Side-chain substitutions in a minibinder against RimI

This site on the ribosomal protein S18 acetylase RimI from Allokutzneria poses a problem of mixed charge. A binder must accommodate arginines on helices and loops, acidic residues on strands, and small polar and aromatic side chains among them.

Target sequence: MDIRRAGPDDWEQYRDIRLAALAEAPYAFGSTLAREQPFTETQWRDRLSRGATFLGYLSGTACALASGTSSHELVSVWAAPSARGTGLAAAVVEAVLAWAAPSPMTMWVAEDNTAAIRFYVRLGFSFTGDRAPLPSDPSRHELSMRRSPPASS

Starting 70-residue minibinder: SLEEVAERLEELAERIEEREGTKEEFGDELEELEEEFVRERGDPREVRRARRAMRYVRYVLWVFYGMIPF

Structure prediction before any mutation:
């Protein structure tokens, strides 16, 4: 497996995996397939020009992604079903953490997404105690989690 | 200060909702405030306020301007 940081010139590859993520797990994101499907090349390139985005590959095929914002928020974490159980999802998240180091990383996860919560706990995230409505569906809530950088060697 | 960062983010969200600028200006301003956020220190209440404000700015940019923040 292979991890690479995506830049604006990787926009088609990024678009394809992001739209696949929205199609497969529509309620795991704060966006929708219908909204993003007609987005232009310029919009996709602009997205990749902000923060950092990493793609994970199995046999040359991009099948996992994760991004970090300039405020060191972990966003857009997804792995295709074919990549689950391979460690690829963990690897893309670790790449984002490394990009932000030595800063801690925070994130928001839907409170009803127990599988994602277990995944983040295994990666060393813990709850901060903050809870907020999901902006795209205020009847649902998100929990804040954080991973502090490890003490130096 | 983190209080000042949060206030500017809250004001930014209002300007986005009122369409008082361009997508590029708002995106750039958000990124500047995000970078300032990581440089500032504050108590947990100040951190929560700023993080919630940034979350809301990203949401309104998506709703009103179609920016891909997630």
């Amino acid at each position: 497996m292979d991890i690479r940081r995506a830049g604006p010139d990787d926009w088609e590859q990024y678009r394809d995996i992001r739209l696949a993520a929205l199609a497969e797990a529509p309620y795991a994101f704060g966006s929708t397939l219908a909204r993003e499907q007609p987005f232009t090349e310029t919009q996709w390139r602009d997205r990749l020009s902000r923060g950092a985005t990493f793609l994970g590959y199995l046999s040359g095929t991009a099948c996992a992604l994760a991004s970090g914002t300039s405020s060191h928020e972990l966003v857009s974490v997804w792995a295709a079903p074919s990549a689950r159980g391979t460690g690829l999802a963990a690897a893309v998240v670790e790449a984002v953490l490394a990009w932000a180091a030595p800063s801690p990383m925070t994130m928001w996860v839907a409170e009803d997404n127990t599988a994602a919560i277990r995944f983040y706990v295994r990666l060393g995230f813990s709850f901060t105690g903050d809870r907020a409505p999901l902006p795209s569906d205020p009847s649902r809530h998100e929990l804040s989690m954080r991973r502090s950088p490890p003490a130096s060697s | 200060s983190l209080e000042e960062v949060a206030e500017r983010l809250e004001e930014l969200a209002e300007r986005i909702e009122e369409r008082e600028g361009t997508k590029e200006e708002f995106g750039d301003e958000l990124e500047e405030l995000e970078e300032e956020f990581v440089r500032e220190r504050g108590d947990p209440r100040e951190v929560r306020r700023a993080r919630r404000a940034m979350r809301y700015v990203r949401y309104v940019l998506w709703v009103f301007y179609g920016m891909i923040p997630f």

All structures and binding outcomes here are computed, and none is measured. Each round is compared with the parent sequence, the best design up to that point.

Round 1 tests R55I, W62Q and I68D, and the verdict is a large predicted loss. The variant cannot be placed reliably. Plausibly, Ile55 forfeits a salt bridge to target Glu142, and Asp68 suits target Phe39 and Trp44 less than isoleucine does.

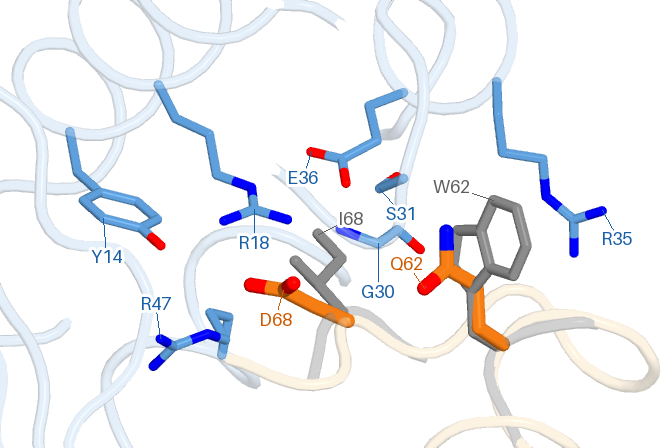
I68D and W62Q overlaid on the parent pose, with old side chains gray, new ones orange and target residues, including Arg35 and Arg47, blue. Only one of the repeated predictions is pictured each time, with dashes for its possible hydrogen bonds; some don't hold up in repeat predictions, and the text doesn't count them.

In round 2, F37H, R51Y and Y59R seem to strongly disfavor complex formation in the model. No dependable complex emerges, but tyrosine cannot reproduce the salt bridge from binder Arg51 to target Glu73, which may contribute.

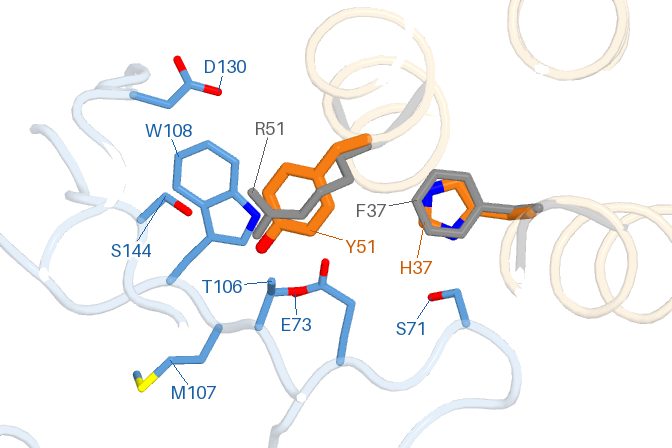
R51Y and F37H overlaid on the parent pose, near target Ser71 and Glu73.

In silico, round 3's M54T, R55Q and I68K should sharply lower affinity. The binding geometry is uncertain. Gln55 lacks the charge that pairs with target Glu142, and Lys68 would bring positive charge toward target Arg47.

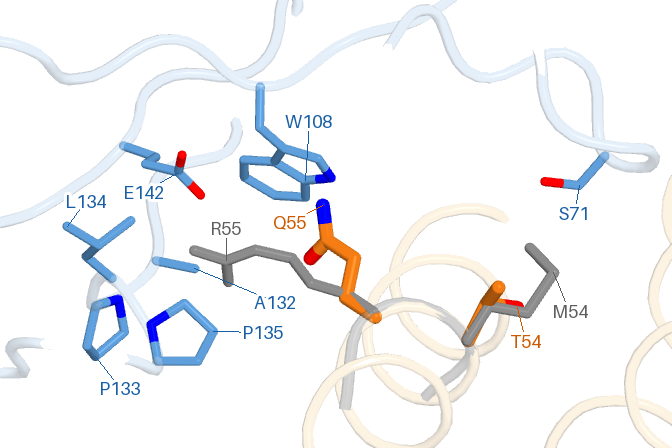
R55Q and M54T overlaid on the parent pose, near target Ser71 and Glu142.

Round 4 tests K23D, D28S and F70A, giving a predicted loss. Ser28 reduces a salt bridge with target Arg50 to a hydrogen bond, while Ala70 exchanges contacts with target Gly30 and Ser76 for Val75. Either change could be responsible.

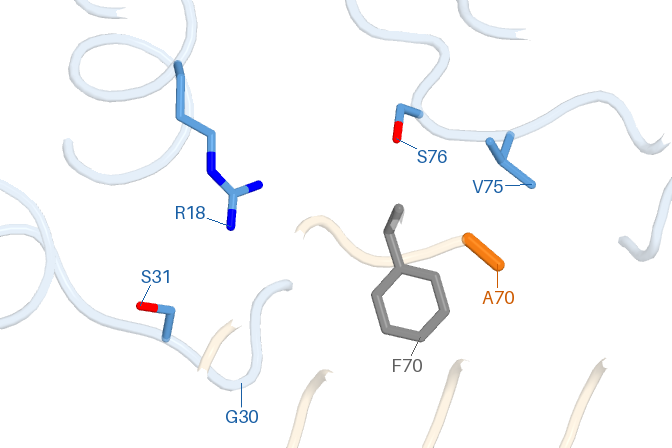
F70A with target Gly30, Val75 and Ser76.

Relative to the parent sequence, round 5's E35R, R51M and R58E are predicted to strongly disfavor association. Met51 still touches target Thr106 but loses arginine's hydrogen bonds and its bridge to target Glu73. Glu58 puts a like charge beside that glutamate, and a new bridge from binder Arg55 apparently cannot compensate.

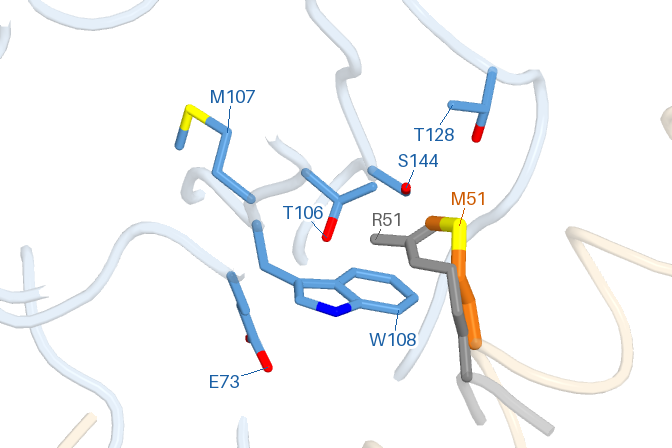
R51M with target Glu73, Thr106 and Trp108.

In round 6, R55N, Y59L and F70R are expected to lower affinity greatly. The model settles on no clear arrangement. Asparagine is probably too short to replace binder Arg55 along target Trp108, and it offers target Glu142 no charge.

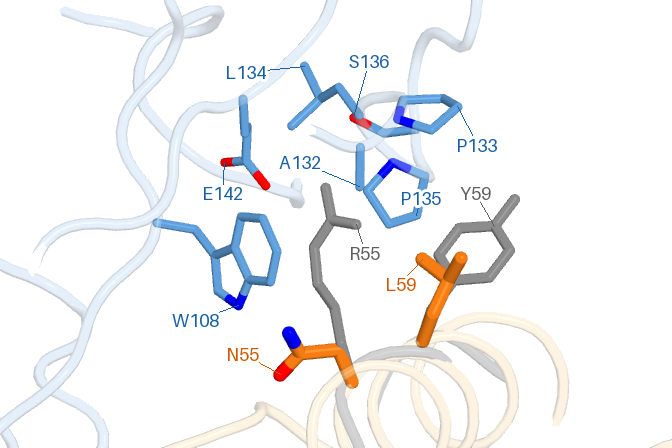
R55N and Y59L overlaid on the parent pose, near target Trp108 and Pro135.

Round 7 tests E35K, I68P and F70D, and the verdict is a large predicted gain. Where phenylalanine rested against target Gly30, Asp70 hydrogen-bonds to that backbone, contacts target Phe29 and forms a salt bridge with target Arg18. Pro68 keeps target Phe39 and Arg47 while exchanging Trp44 for Glu36, and Lys35 settles against target Ser70.

A carboxylate seems well suited to this arginine-bearing pocket, and proline may stiffen the binder's tail, although their contributions cannot be separated. All three substitutions enter the parent sequence.

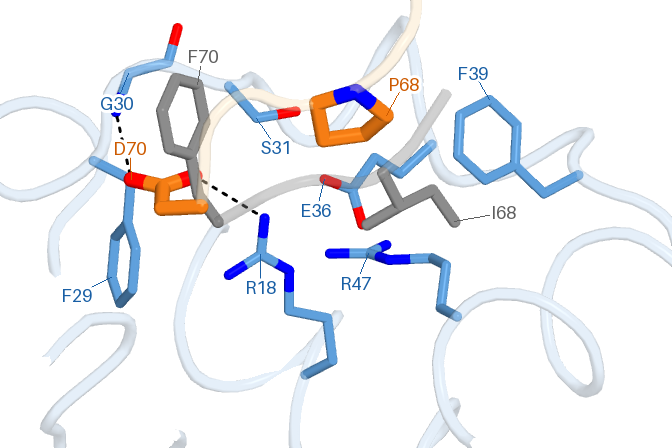
F70D and I68P with target Arg18, Gly30 and Phe39.

In round 8, R52K, M67A and D70N seem to disfavor the modelled complex. Asn70, similar in shape to aspartate but neutral, leaves target Arg18 for Val75. Lys52 loses the bridge to target Asp130, although binder Arg48 takes it up. Both lost pairings may matter.

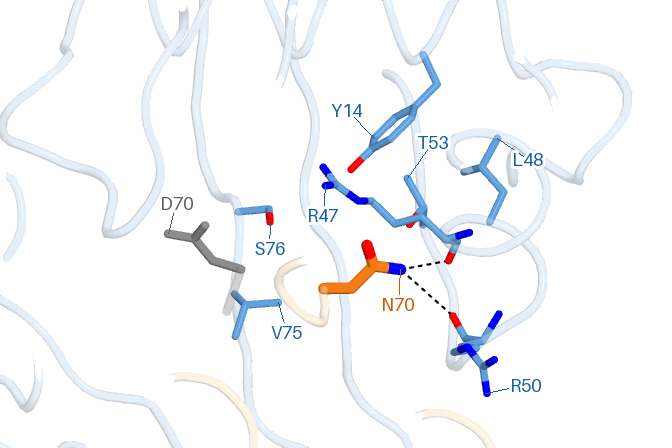
D70N with target Arg47, Val75 and Ser76.

In silico, round 9's K23A, G27L and M54I should raise affinity. Leu27 keeps glycine's backbone hydrogen bond to target Arg50, Ala23 drops a marginal contact with target Gln43, and Ile54 only grazes target Ser71. Binder Trp62 and Asp70 each lose a backbone hydrogen bond, so the contacts do not explain the gain. Replacing glycine may stabilize the binder's second helix. All three substitutions are carried forward.

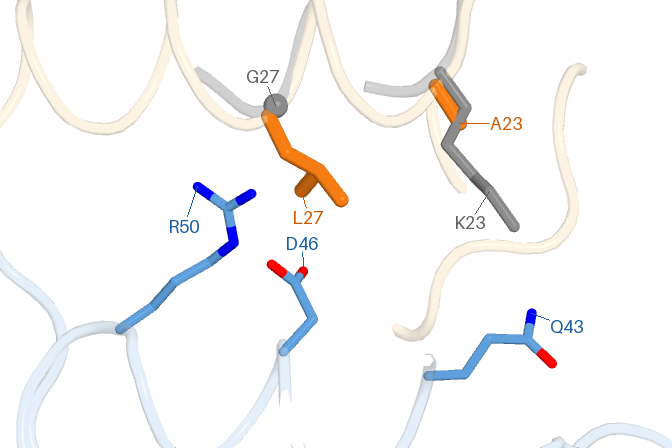
G27L and K23A with target Gln43, Asp46 and Arg50.

Round 10 tests E31K, V38I and Y59F, giving a large predicted loss. Ile38 and Phe59 retain their predecessors' contacts, which casts suspicion on the charge reversal. Lys31 cannot pair with target Arg50, and binder Leu27 and Asp28 also lose their bonds to it.

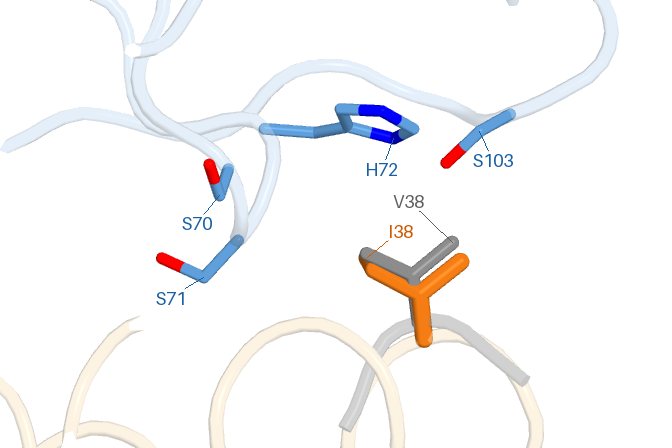
V38I with target Ser71 and His72.

Round 11's D28Q, R51L and R55Y are predicted to strongly disfavor complex formation. No trustworthy placement results, perhaps because the substitutions remove charged partners of target Arg50, Glu73 and Glu142 together.

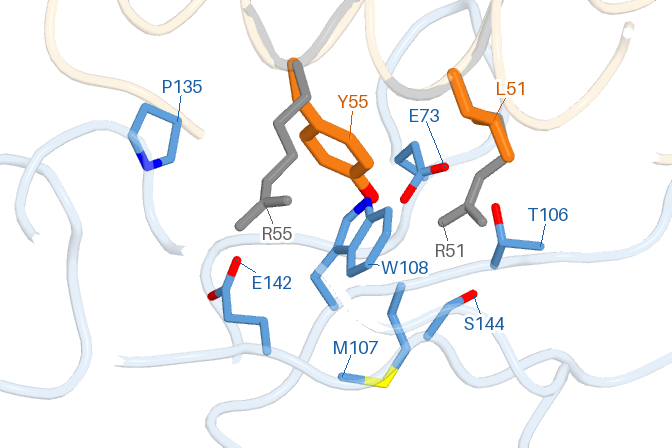
R55Y and R51L overlaid on the parent pose, near target Glu73 and Glu142.

In round 12, L27A, E31R and P68A should lower computed affinity substantially. Arg31 loses glutamate's bonds to target Arg50 and Ser70, again suggesting that positive charge is unwelcome here. Of proline's target contacts, Ala68 keeps only Phe39.

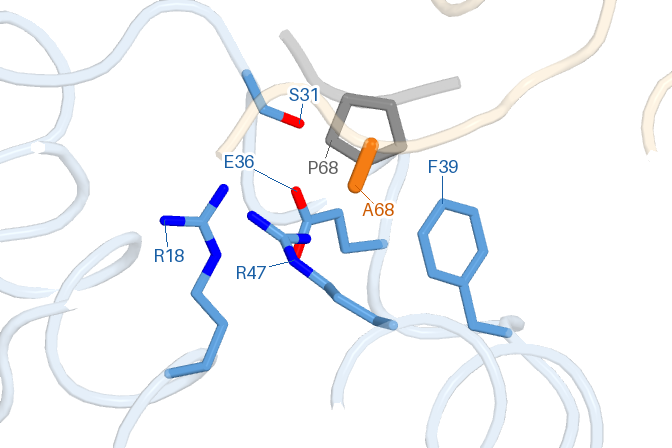
P68A with target Glu36, Phe39 and Arg47.

Round 13 tests R55W, R58I and P68Y, and the verdict is a large predicted loss. Trp55 lies against target Trp108 without bridging to Glu142, hinting that packing alone is insufficient. Bulky Tyr68 shifts toward target Gly30 and Ser31, which binder Pro69 no longer reaches.

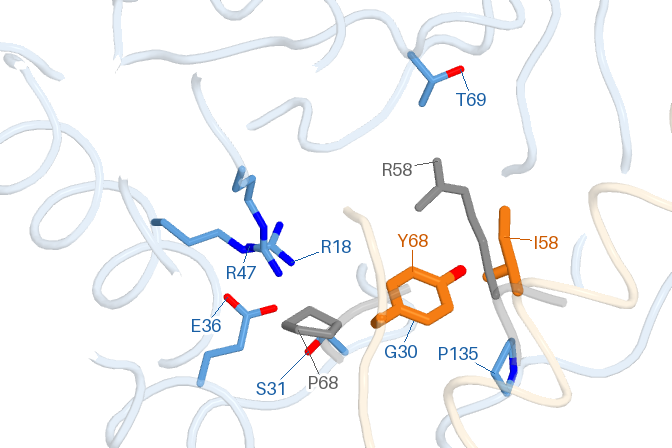
P68Y and R58I with target Gly30, Ser31 and Thr69.

Relative to the parent sequence, round 14's L27I, E34S and P68A seem to disfavor the modelled complex. Ser34 preserves its contacts, but Ala68 loses target Ser31 and Arg47, and binder Asp28 and Asp70 lose their salt bridges. The penalty is milder than in round 12, which shares P68A, consistent with an added cost from E31R there.

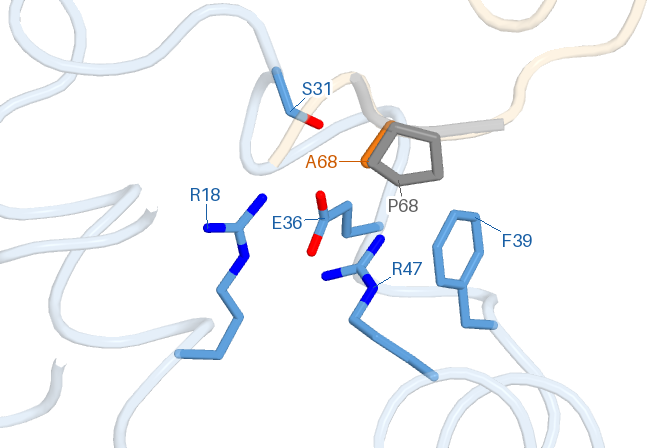
P68A with target Arg18, Ser31 and Phe39.

In silico, round 15's K35A, R51K and R55A should sharply lower affinity. The binder's position is unresolved. Lys51 keeps the charge but lacks arginine's flat hydrogen-bonding group, though truncating binder Arg55 could equally explain the result.

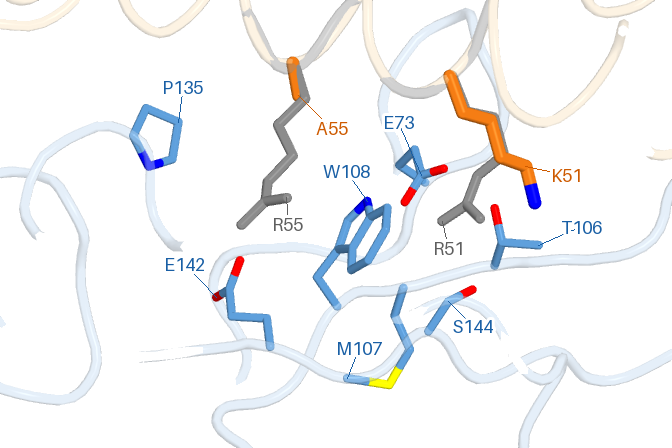
R55A and R51K overlaid on the parent pose, near target Glu73 and Trp108.

Round 16 tests D28E, F37L and R55Y, giving a large predicted loss. As in round 11, a variant carrying Tyr55 yields no credible complex. The missing partner for target Glu142 is a likely cause, but it is not isolated.

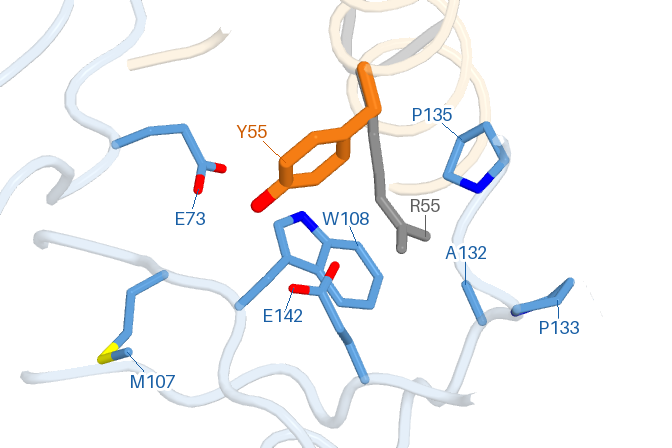
R55Y overlaid on the parent pose, near target Trp108 and Glu142.

In round 17, L27G, K35R and P68I are predicted to strongly disfavor association. Ile68 contacts only target Arg47, and the unchanged binder Asp70 loses its bridge to target Arg18. Proline may therefore help position the terminal aspartate, although the restored glycine could also contribute to the loss.

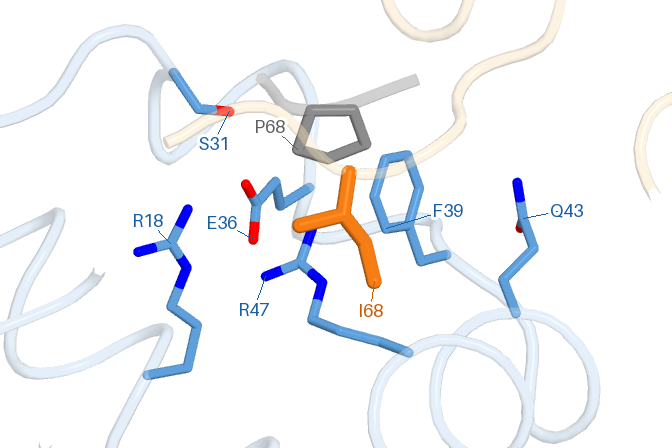
P68I with target Arg18, Phe39 and Arg47.

Round 18's F37S, Y65F and D70E are expected to lower affinity. Glu70 keeps the charge yet leaves target Arg18 for Val75, suggesting that side-chain length matters too. Ser37 also gives up most of phenylalanine's contact with target Ser71.

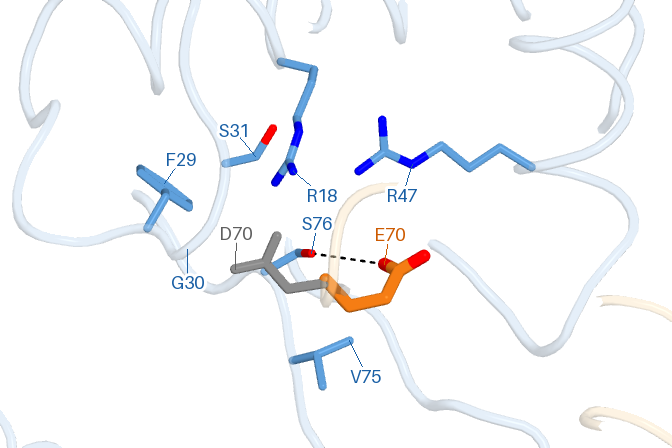
D70E with target Arg18, Gly30 and Val75.

The best design overall comes from round 9 and carries K23A, G27L, E35K, M54I, I68P and F70D. It is predicted to bind far better than the start, with a confidently modelled interface.

Final sequence: SLEEVAERLEELAERIEEREGTAEEFLDELEELEKEFVRERGDPREVRRARRAIRYVRYVLWVFYGMPPD

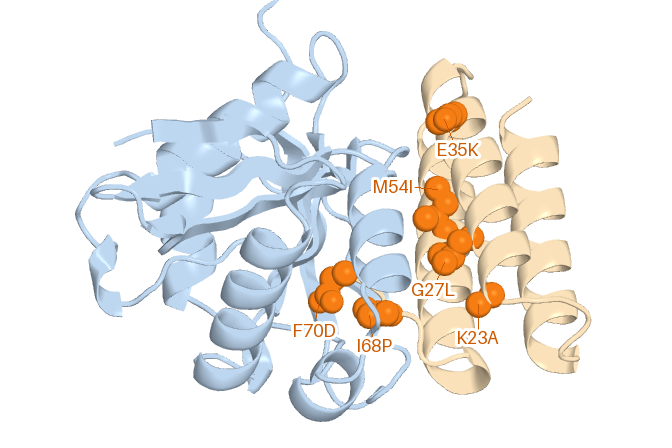
The final complex, with the target pale blue, the binder pale orange and side chains that differ from the start as orange spheres.

The predictions favor a binder that matches RimI's charges locally, though each preference is inferred from grouped substitutions. On the third helix, they favor Arg51 and Arg55, which lie against target Trp108 and pair with Glu73 and Glu142, alongside binder Arg52 facing target Asp130. On the second helix, they favor acidic Asp28 and Glu31 opposite target Arg50, and possibly leucine at position 27 and phenylalanine at 37. In the tail, they favor Pro68 against target Phe39 and the short carboxylate of Asp70 at target Arg18. The changes to avoid, by the same predictions, are replacing those arginines, putting positive charge at position 31 or an acid beside target Glu73, and exchanging binder Pro68 or Asp70, even when the replacement looks conservative.